Edits to a minibinder against a Crp/Fnr family regulator

A tryptophan sat among leucines on one helix of the binding site, with arginines and a histidine close by. The target was a Crp/Fnr family transcriptional regulator from an unclassified Methylobacterium, possibly a single domain of it, and the binder was a 68-residue helical protein. All structures and outcomes here were computed, and remain likely but unverified predictions.

Target sequence: MDQPQRSSISNRLLKMLSDEDFTRLAPHLHLVELPLQHMLIEASQPVEHLYFIESGISSITNEGSLGRVEIGIVGREGVSGAVPVLTGGDRIPNDQYMQLPGEGYRIDADVLSAAVEESRSLRRLLLRYVQVEFVQVRQTAYVNATYTIETRLARWLLMCHDRVDGDELRVK

Starting binder: SEVEEITKKITKVQKEYKKENGRDLNLYDFINFKDPKMKKLRKLSKELLKKTGISGTNFKEIIQLLKQ

Co-folded model of the target and the binder:
Amino acid sequence: MDQPQRSSISNRLLKMLSDEDFTRLAPHLHLVELPLQHMLIEASQPVEHLYFIESGISSITNEGSLGRVEIGIVGREGVSGAVPVLTGGDRIPNDQYMQLPGEGYRIDADVLSAAVEESRSLRRLLLRYVQVEFVQVRQTAYVNATYTIETRLARWLLMCHDRVDGDELRVK
Amino acid sequence: SEVEEITKKITKVQKEYKKENGRDLNLYDFINFKDPKMKKLRKLSKELLKKTGISGTNFKEIIQLLKQ
């Protein structure tokens, strides 16, 4: 199987890799379909694969006895499962699944973990991405606690719209 | 207030959509470029966020944070 070419990749983290980091990771990236509701992460189960989102939108949710709450979204700017790779853990207490179908580059967690240990530049990029998620989640918490449902919905819908390719929309 | 006025306009669009379609709007409806109601809703949503000062999560800002 041929490695993915960087020029054909839409995922922003993969495009921002150094040449060395891209060469290190490319043989281990496998393009897969991510259909609607496909689970990327199951809460409290080992994270065995990470997905660099190529298209579509995934939702991160927190489940409680009163229901499921969406706490963040990830599209082509990001990756599932970066935290345990960076911390040396193996799981996250939140589900993550596809809300708008697409594609993603799958990589084994062990492979990415080893690469992070060998490359400061890769580790720093992934840490900056975790900061992006942290900023989003903190803003969501603030908005949910202090603003009306209309503001919450407006913010969420615009974040989703920003992650859809160009001005063209696909209705499914 | 101005925030309250925009919020009322957003609610009106949502209620009219539900009345016409028999269901609440969803993500697929919202991202439909061809629907003039959704274009109006997106414009109102942008105005609302601007007036409230909520930021830090749009795609351009994310890309800037990643480029440090």

The binder's second and third helices lay against the target's Trp156 helix. A loop then led to its fourth helix, which reached the target's Arg12, Met16 and Val132. Each mutant was built on the working design, the best binder up to that point.

Mutant 1. Put simply, Ser55Leu + Gln68Glu left the binder's predicted hold on the target about as before. Ser55, in the loop, had made a backbone hydrogen bond to the target's Gln139, which leucine only grazed. The terminal residue 68 stayed at the fringe of the target's Arg128. Neither edit was kept.

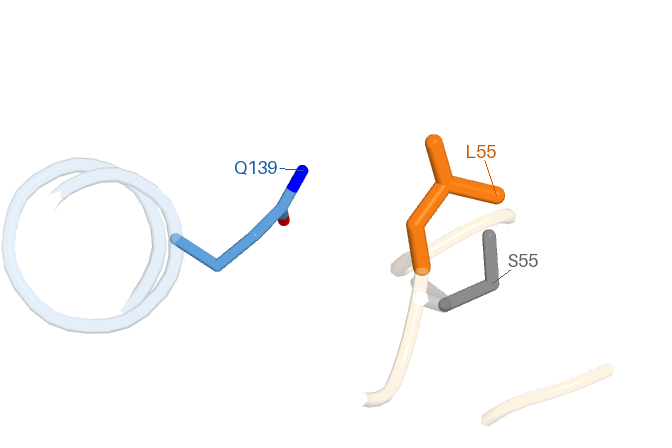
Ser55Leu near Gln139, with the old side chain gray, the new one orange and target residues blue. Dashes in these pictures mark polar contacts in a single prediction; the text counts only contacts that most of the models share.

Mutant 2. Ile62Asn gave a binder likely on par with the working design. In the fourth helix, isoleucine had rested against the target's Glu77 and Val132. Asparagine lost Glu77 but hydrogen-bonded to the target's Arg163, apparently an even trade. Ile62 stayed.

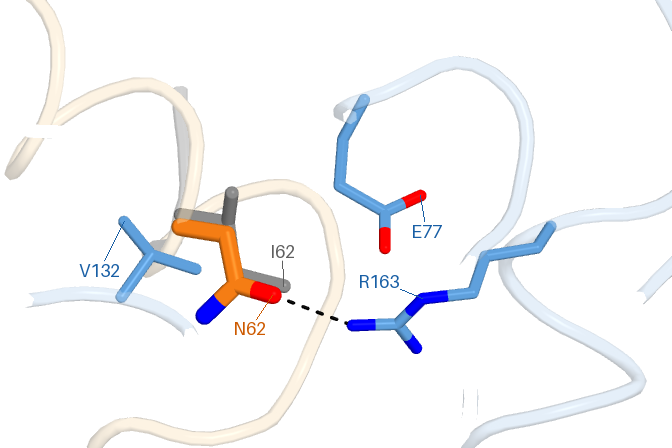
Ile62Asn with the target's Glu77, Val132 and Arg163.

Mutant 3. For Thr57Asn, the result was a predicted gain in binding. Threonine had lain against the target's Gln136, Gln139 and Met159. Asparagine gave up Gln139 but hydrogen-bonded to the target's Arg163 through both side chain and backbone, while the binder's Ser55 switched its backbone bond from Gln139 to the target's Arg155. An amide probably suited these polar surroundings. This became the working design.

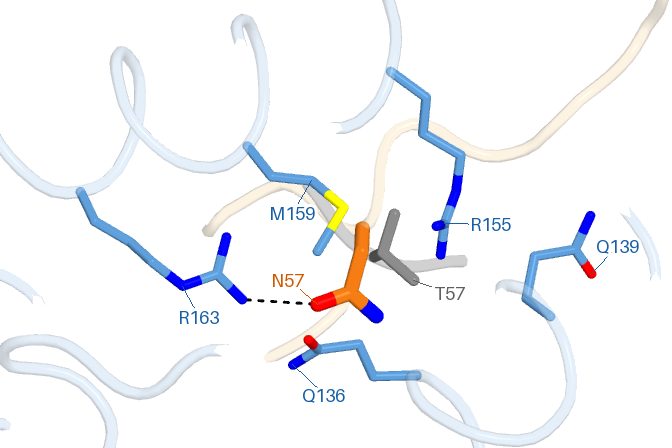
Thr57Asn among the target's Gln136, Gln139, Arg155, Met159 and Arg163.

Mutant 4. With Ile31Val, the binder was expected to stick about as tightly as before. Isoleucine, in the second helix, had pressed on the target's Leu100 and His161, whereas the shorter valine only brushed them. The binder's Tyr28 picked up the target's Pro101, perhaps compensating. The edit was set aside.

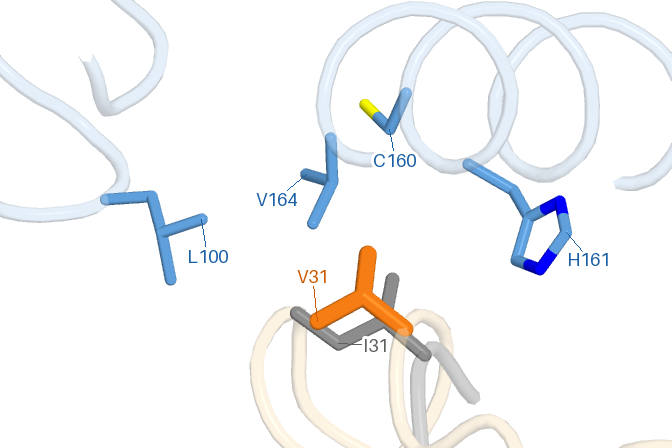
Ile31Val beside the target's Leu100, Cys160, His161 and Val164.

Mutant 5. Leu66Ile + Gln68Glu was likely a poorer binder than the working design. Leu66 had nestled among the target's Leu13, Met16, Arg128, Tyr129 and Val132. Isoleucine lost Arg128, and the binder's Leu65 came off Val132. Glu68 made a salt bridge with Arg128 in place of a backbone hydrogen bond. Since Gln68Glu had been tolerated in mutant 1, isoleucine's branching near the backbone was the likelier cause, though it was not isolated. Both edits were dropped.

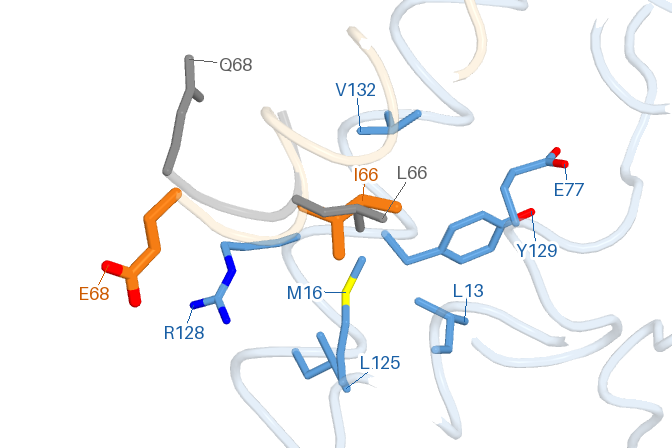
Leu66Ile + Gln68Glu with the target's Leu13, Met16, Arg128, Tyr129 and Val132.

Mutant 6. Modelled binding of Phe30Tyr came out level with the working design. Either ring, projecting from the second helix, lay against the target's Leu157, Leu158 and His161, and the added hydroxyl found no hydrogen-bond partner on the target. Phe30 stayed.

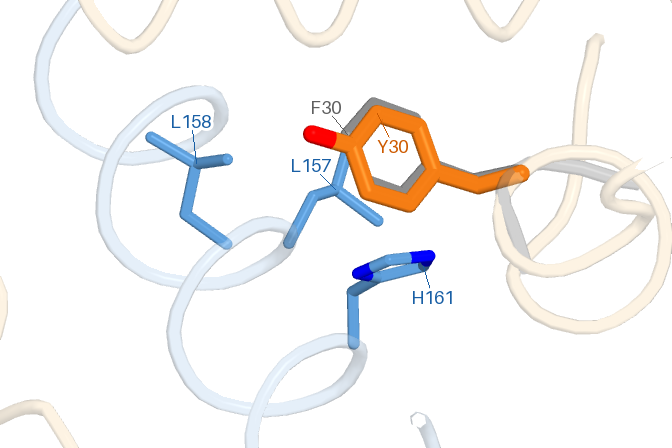
Phe30Tyr against the target's Leu157, Leu158 and His161.

Mutant 7. In short, Arg42Ile + Asn58Thr made the binder stick more tightly in the prediction. Arg42, in the third helix, had touched and hydrogen-bonded to the target's His161. Isoleucine lost that bond but covered the target's Leu157 and Leu158 as well, and the binder's Phe30 shifted toward Trp156. Loop residue 58 only skimmed the target's Asp162 before and after. Covering the leucines with a nonpolar side chain was a plausible explanation, but the edits were not separated. Both were carried forward.

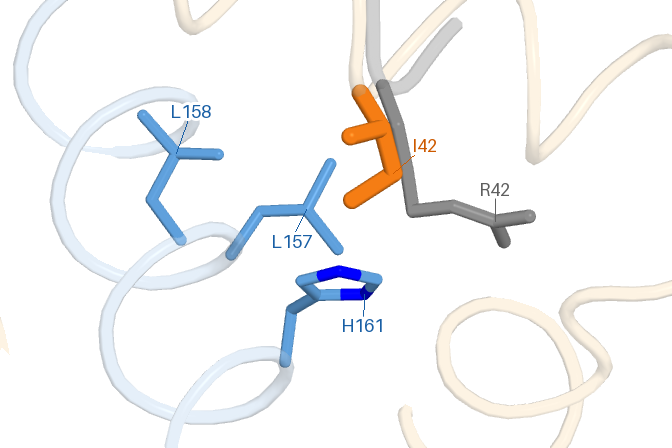
Arg42Ile over the target's Leu157, Leu158 and His161.

Mutant 8. Thr7Glu + Asn32Asp was expected to bind about as well as the working design. Thr7, in the first helix, had touched the target's Glu150. Glutamate added hydrogen bonds to the target's Thr148 and Thr151, but put its negative charge beside that of Glu150, which may have cancelled the benefit. Residue 32 remained peripheral. Neither edit was adopted.

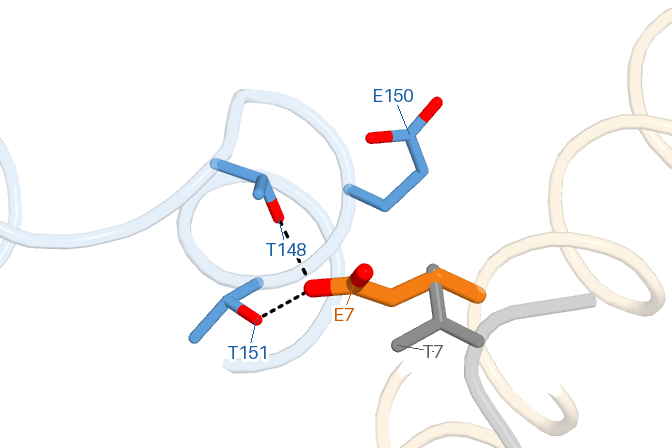
Thr7Glu near the target's Thr148, Glu150 and Thr151.

Mutant 9. For Lys67Pro, predicted binding fell sharply. Lysine had hardly reached the target's Met16 and Arg128, while proline lay against its Leu125 and Arg128. Farther away, the binder's Asn57 lost hydrogen bonds to the target's Gln136 and Arg163, though it gained one to Arg155. Proline lacks a backbone NH and may have distorted the end of the fourth helix, just after Leu66. It was discarded.

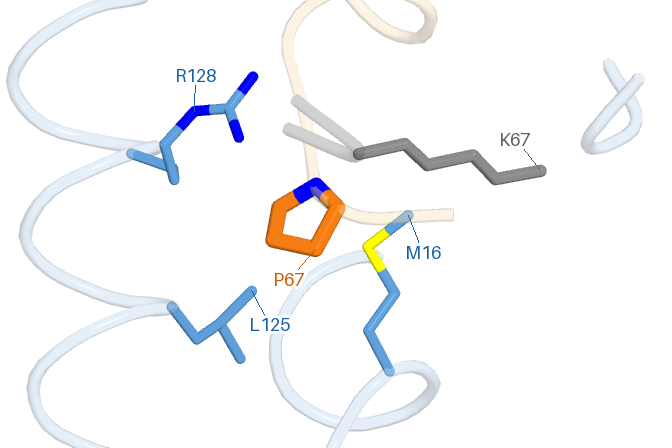
Lys67Pro with the target's Met16, Leu125 and Arg128.

Mutant 10. Phe33Lys + Ile62Asn left the computed grip on the target essentially unchanged. Phe33, in a loop, had leaned on the target's His161 and Val164. Lysine kept His161 and hydrogen-bonded to the backbone of Val164. Asn62 again held the target's Val132 and lost Glu77, this time with no bond to Arg163. The working design stood.

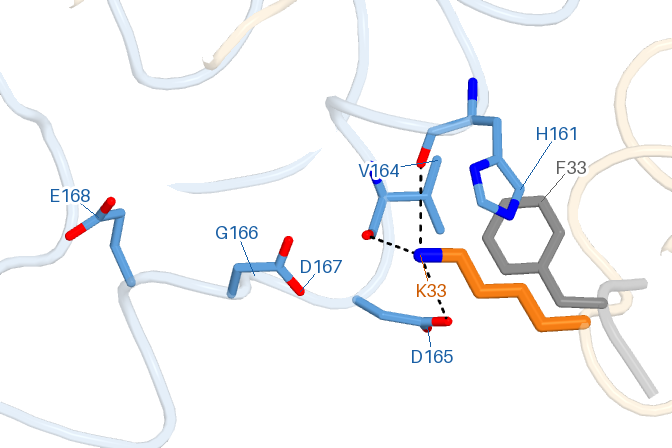
Phe33Lys beside the target's His161, Val164, Asp165 and Gly166.

Mutant 11. Ile62Trp was likely a weaker binder than the working design. Despite its size, tryptophan kept only the target's Val132 and lost Glu77. Asparagine had lost Glu77 too without penalty, so the indole's bulk was the more plausible problem. The edit was dropped.

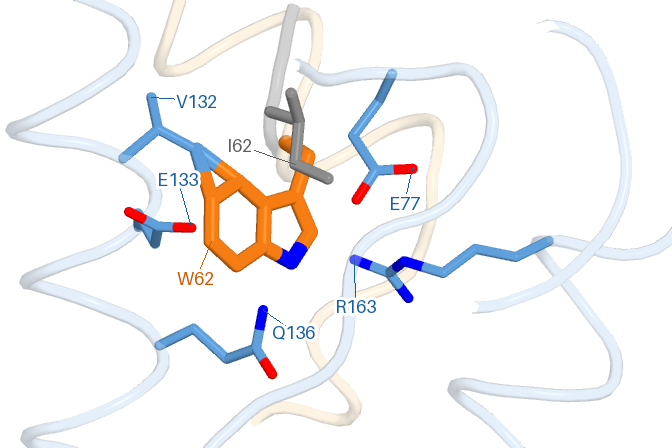
Ile62Trp among the target's Glu77, Val132, Gln136 and Arg163.

Mutant 12. Modelled binding of Phe30Ala + Ile62Thr showed a gain over the working design. Phe30 had by then covered the target's Leu153, Trp156 and Leu157, and alanine retained only Trp156. Threonine kept isoleucine's contacts with the target's Glu77 and Val132 and added a hydrogen bond to Arg163, a combination that suited this partly polar spot. The binder's Asn57 side chain now bonded to the target's Arg155 instead of Gln136 and Arg163. Neither edit could be credited alone, and both were carried forward.

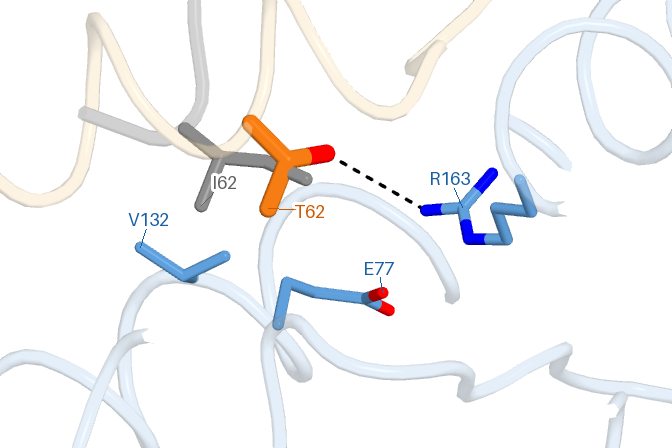
Ile62Thr with the target's Glu77, Val132 and Arg163.

Mutant 13. Put simply, Phe33Gln + Gly56Arg made the binder stick less tightly in the prediction. Glutamine gave up phenylalanine's packing against the target's His161, Val164 and Leu169, and the binder's Leu27 and Ala30 both left Trp156. Arg56 reached the target's Leu158, but replaced a flexible loop glycine with a positive charge near the target's Arg155. Either edit could have been responsible, and neither was kept.

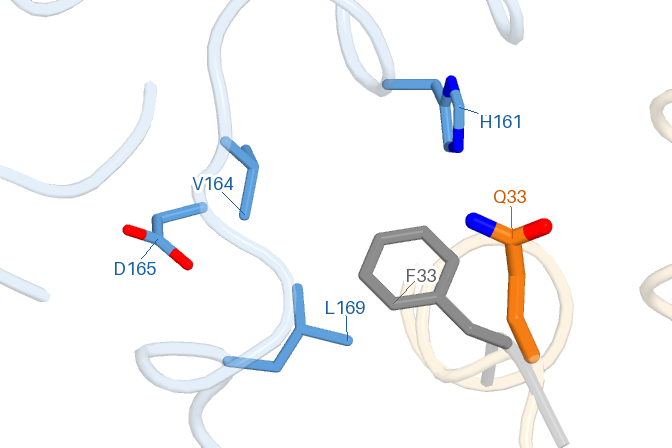
Phe33Gln near the target's His161, Val164 and Leu169.

Mutant 14. Leu27Val was likely a better binder than the working design. In the second helix, valine kept leucine's contacts with the target's Gln99, Leu100 and Cys160 but lost Trp156. The binder's Ala30 gained a backbone hydrogen bond to the target's His161, suggesting that the smaller side chain let the helix settle more favorably. This became the working design.

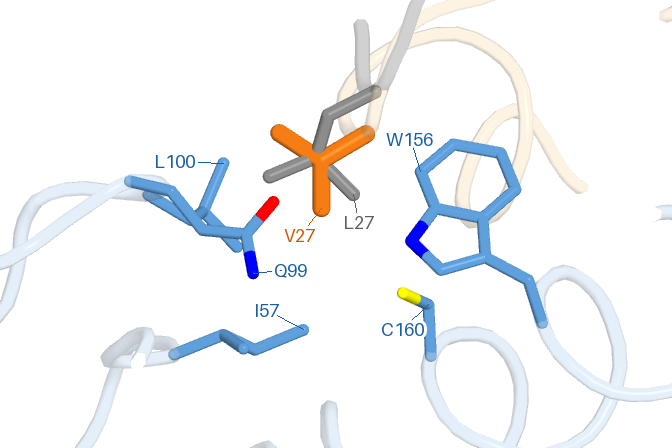
Leu27Val among the target's Gln99, Leu100, Trp156 and Cys160.

Mutant 15. For Leu66Glu, the result was a large predicted loss of binding. Of leucine's partners on the target, Leu13, Met16, Arg128, Tyr129 and Val132, glutamate retained only Met16, and the backbone hydrogen bond to Arg128 disappeared. A carboxylate was probably too costly to bury in this largely nonpolar pocket. Leu66 stayed.

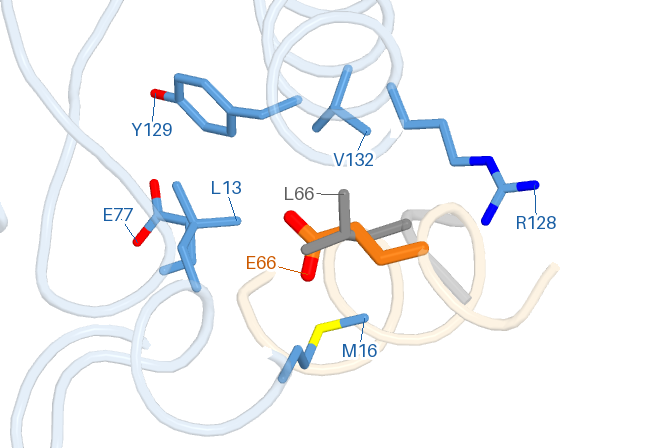
Leu66Glu with the target's Leu13, Met16, Arg128, Tyr129 and Val132.

Mutant 16. With Ile31Val + Phe33Lys, the binder was expected to stick more tightly. Valine kept isoleucine's contacts with the target's Leu100 and Val164 and added Cys160 and Leu169. Lysine, like phenylalanine, lay on the target's His161, but also hydrogen-bonded to the backbone of His161 and Val164, whose carbonyls suit an amino group. The binder's Val27 reached Trp156. Both edits had appeared in earlier mutants without gain, so the benefit may have depended on their pairing or on the smaller residues now at 27 and 30. Both were kept.

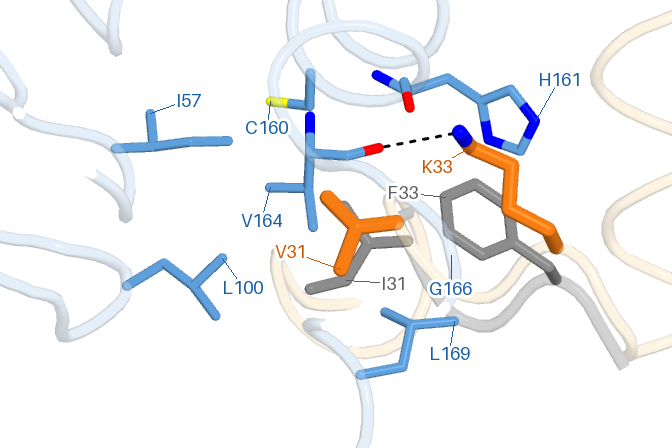
Ile31Val + Phe33Lys with the target's Leu100, Cys160, His161, Val164 and Leu169.

Mutant 17. Ile63Trp + Leu66Val was likely a far poorer binder than the working design. Ile63 had touched the target's Arg12 and Glu77, whereas tryptophan lay against its Met16, Leu125, Arg128 and Val132. Valine lost the target's Leu13, Met16 and Tyr129 and sat by Arg128, Gln131 and Val132. The fourth helix appeared to have shifted, with the indole taking part of Leu66's former place. The edits were not tested apart, and both were discarded.

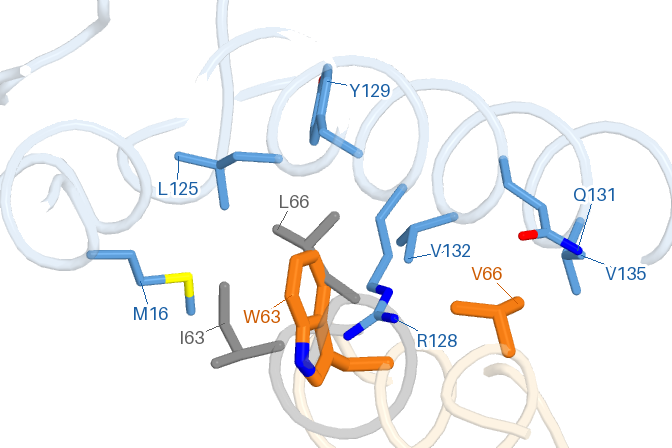
Ile63Trp + Leu66Val near the target's Met16, Leu125, Arg128, Gln131 and Val132, with the old binder laid onto the new pose.

The best design overall was mutant 16, which carried Leu27Val + Phe30Ala + Ile31Val + Phe33Lys + Arg42Ile + Thr57Asn + Asn58Thr + Ile62Thr. It was predicted to bind far better than the starting binder, and its interface was modelled with confidence.

Final binder: SEVEEITKKITKVQKEYKKENGRDLNVYDAVNKKDPKMKKLIKLSKELLKKTGISGNTFKETIQLLKQ

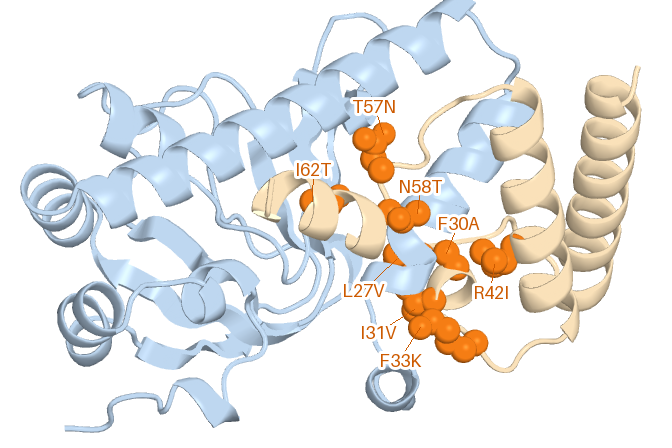
The final complex, with the target pale blue, the binder pale orange and the side chains that differ from the start as orange spheres.

The predictions favored leucine at binder position 66, in the pocket around the target's Leu13, Met16, Tyr129 and Val132. They favored a nonpolar third-helix face, with Ile42 and Leu49 over the target's Leu157 and Leu158, and compact side chains at binder positions 27, 30 and 31, facing Leu100, Trp156 and Cys160. The binder's Phe59, never edited, lay between the target's Arg12, Arg76 and Asp162.

Near the target's Arg155 and Arg163, the predictions favored small, neutral hydrogen-bonding residues, namely asparagine at 57 and, as part of a paired edit, threonine at 62. Lysine at 33, alongside valine at 31, suited the target's backbone at His161 and Val164. They disfavored replacing Leu66, especially with a charged residue, as well as tryptophan at 62, proline at 67 and the pairing of glutamine at 33 with arginine at 56.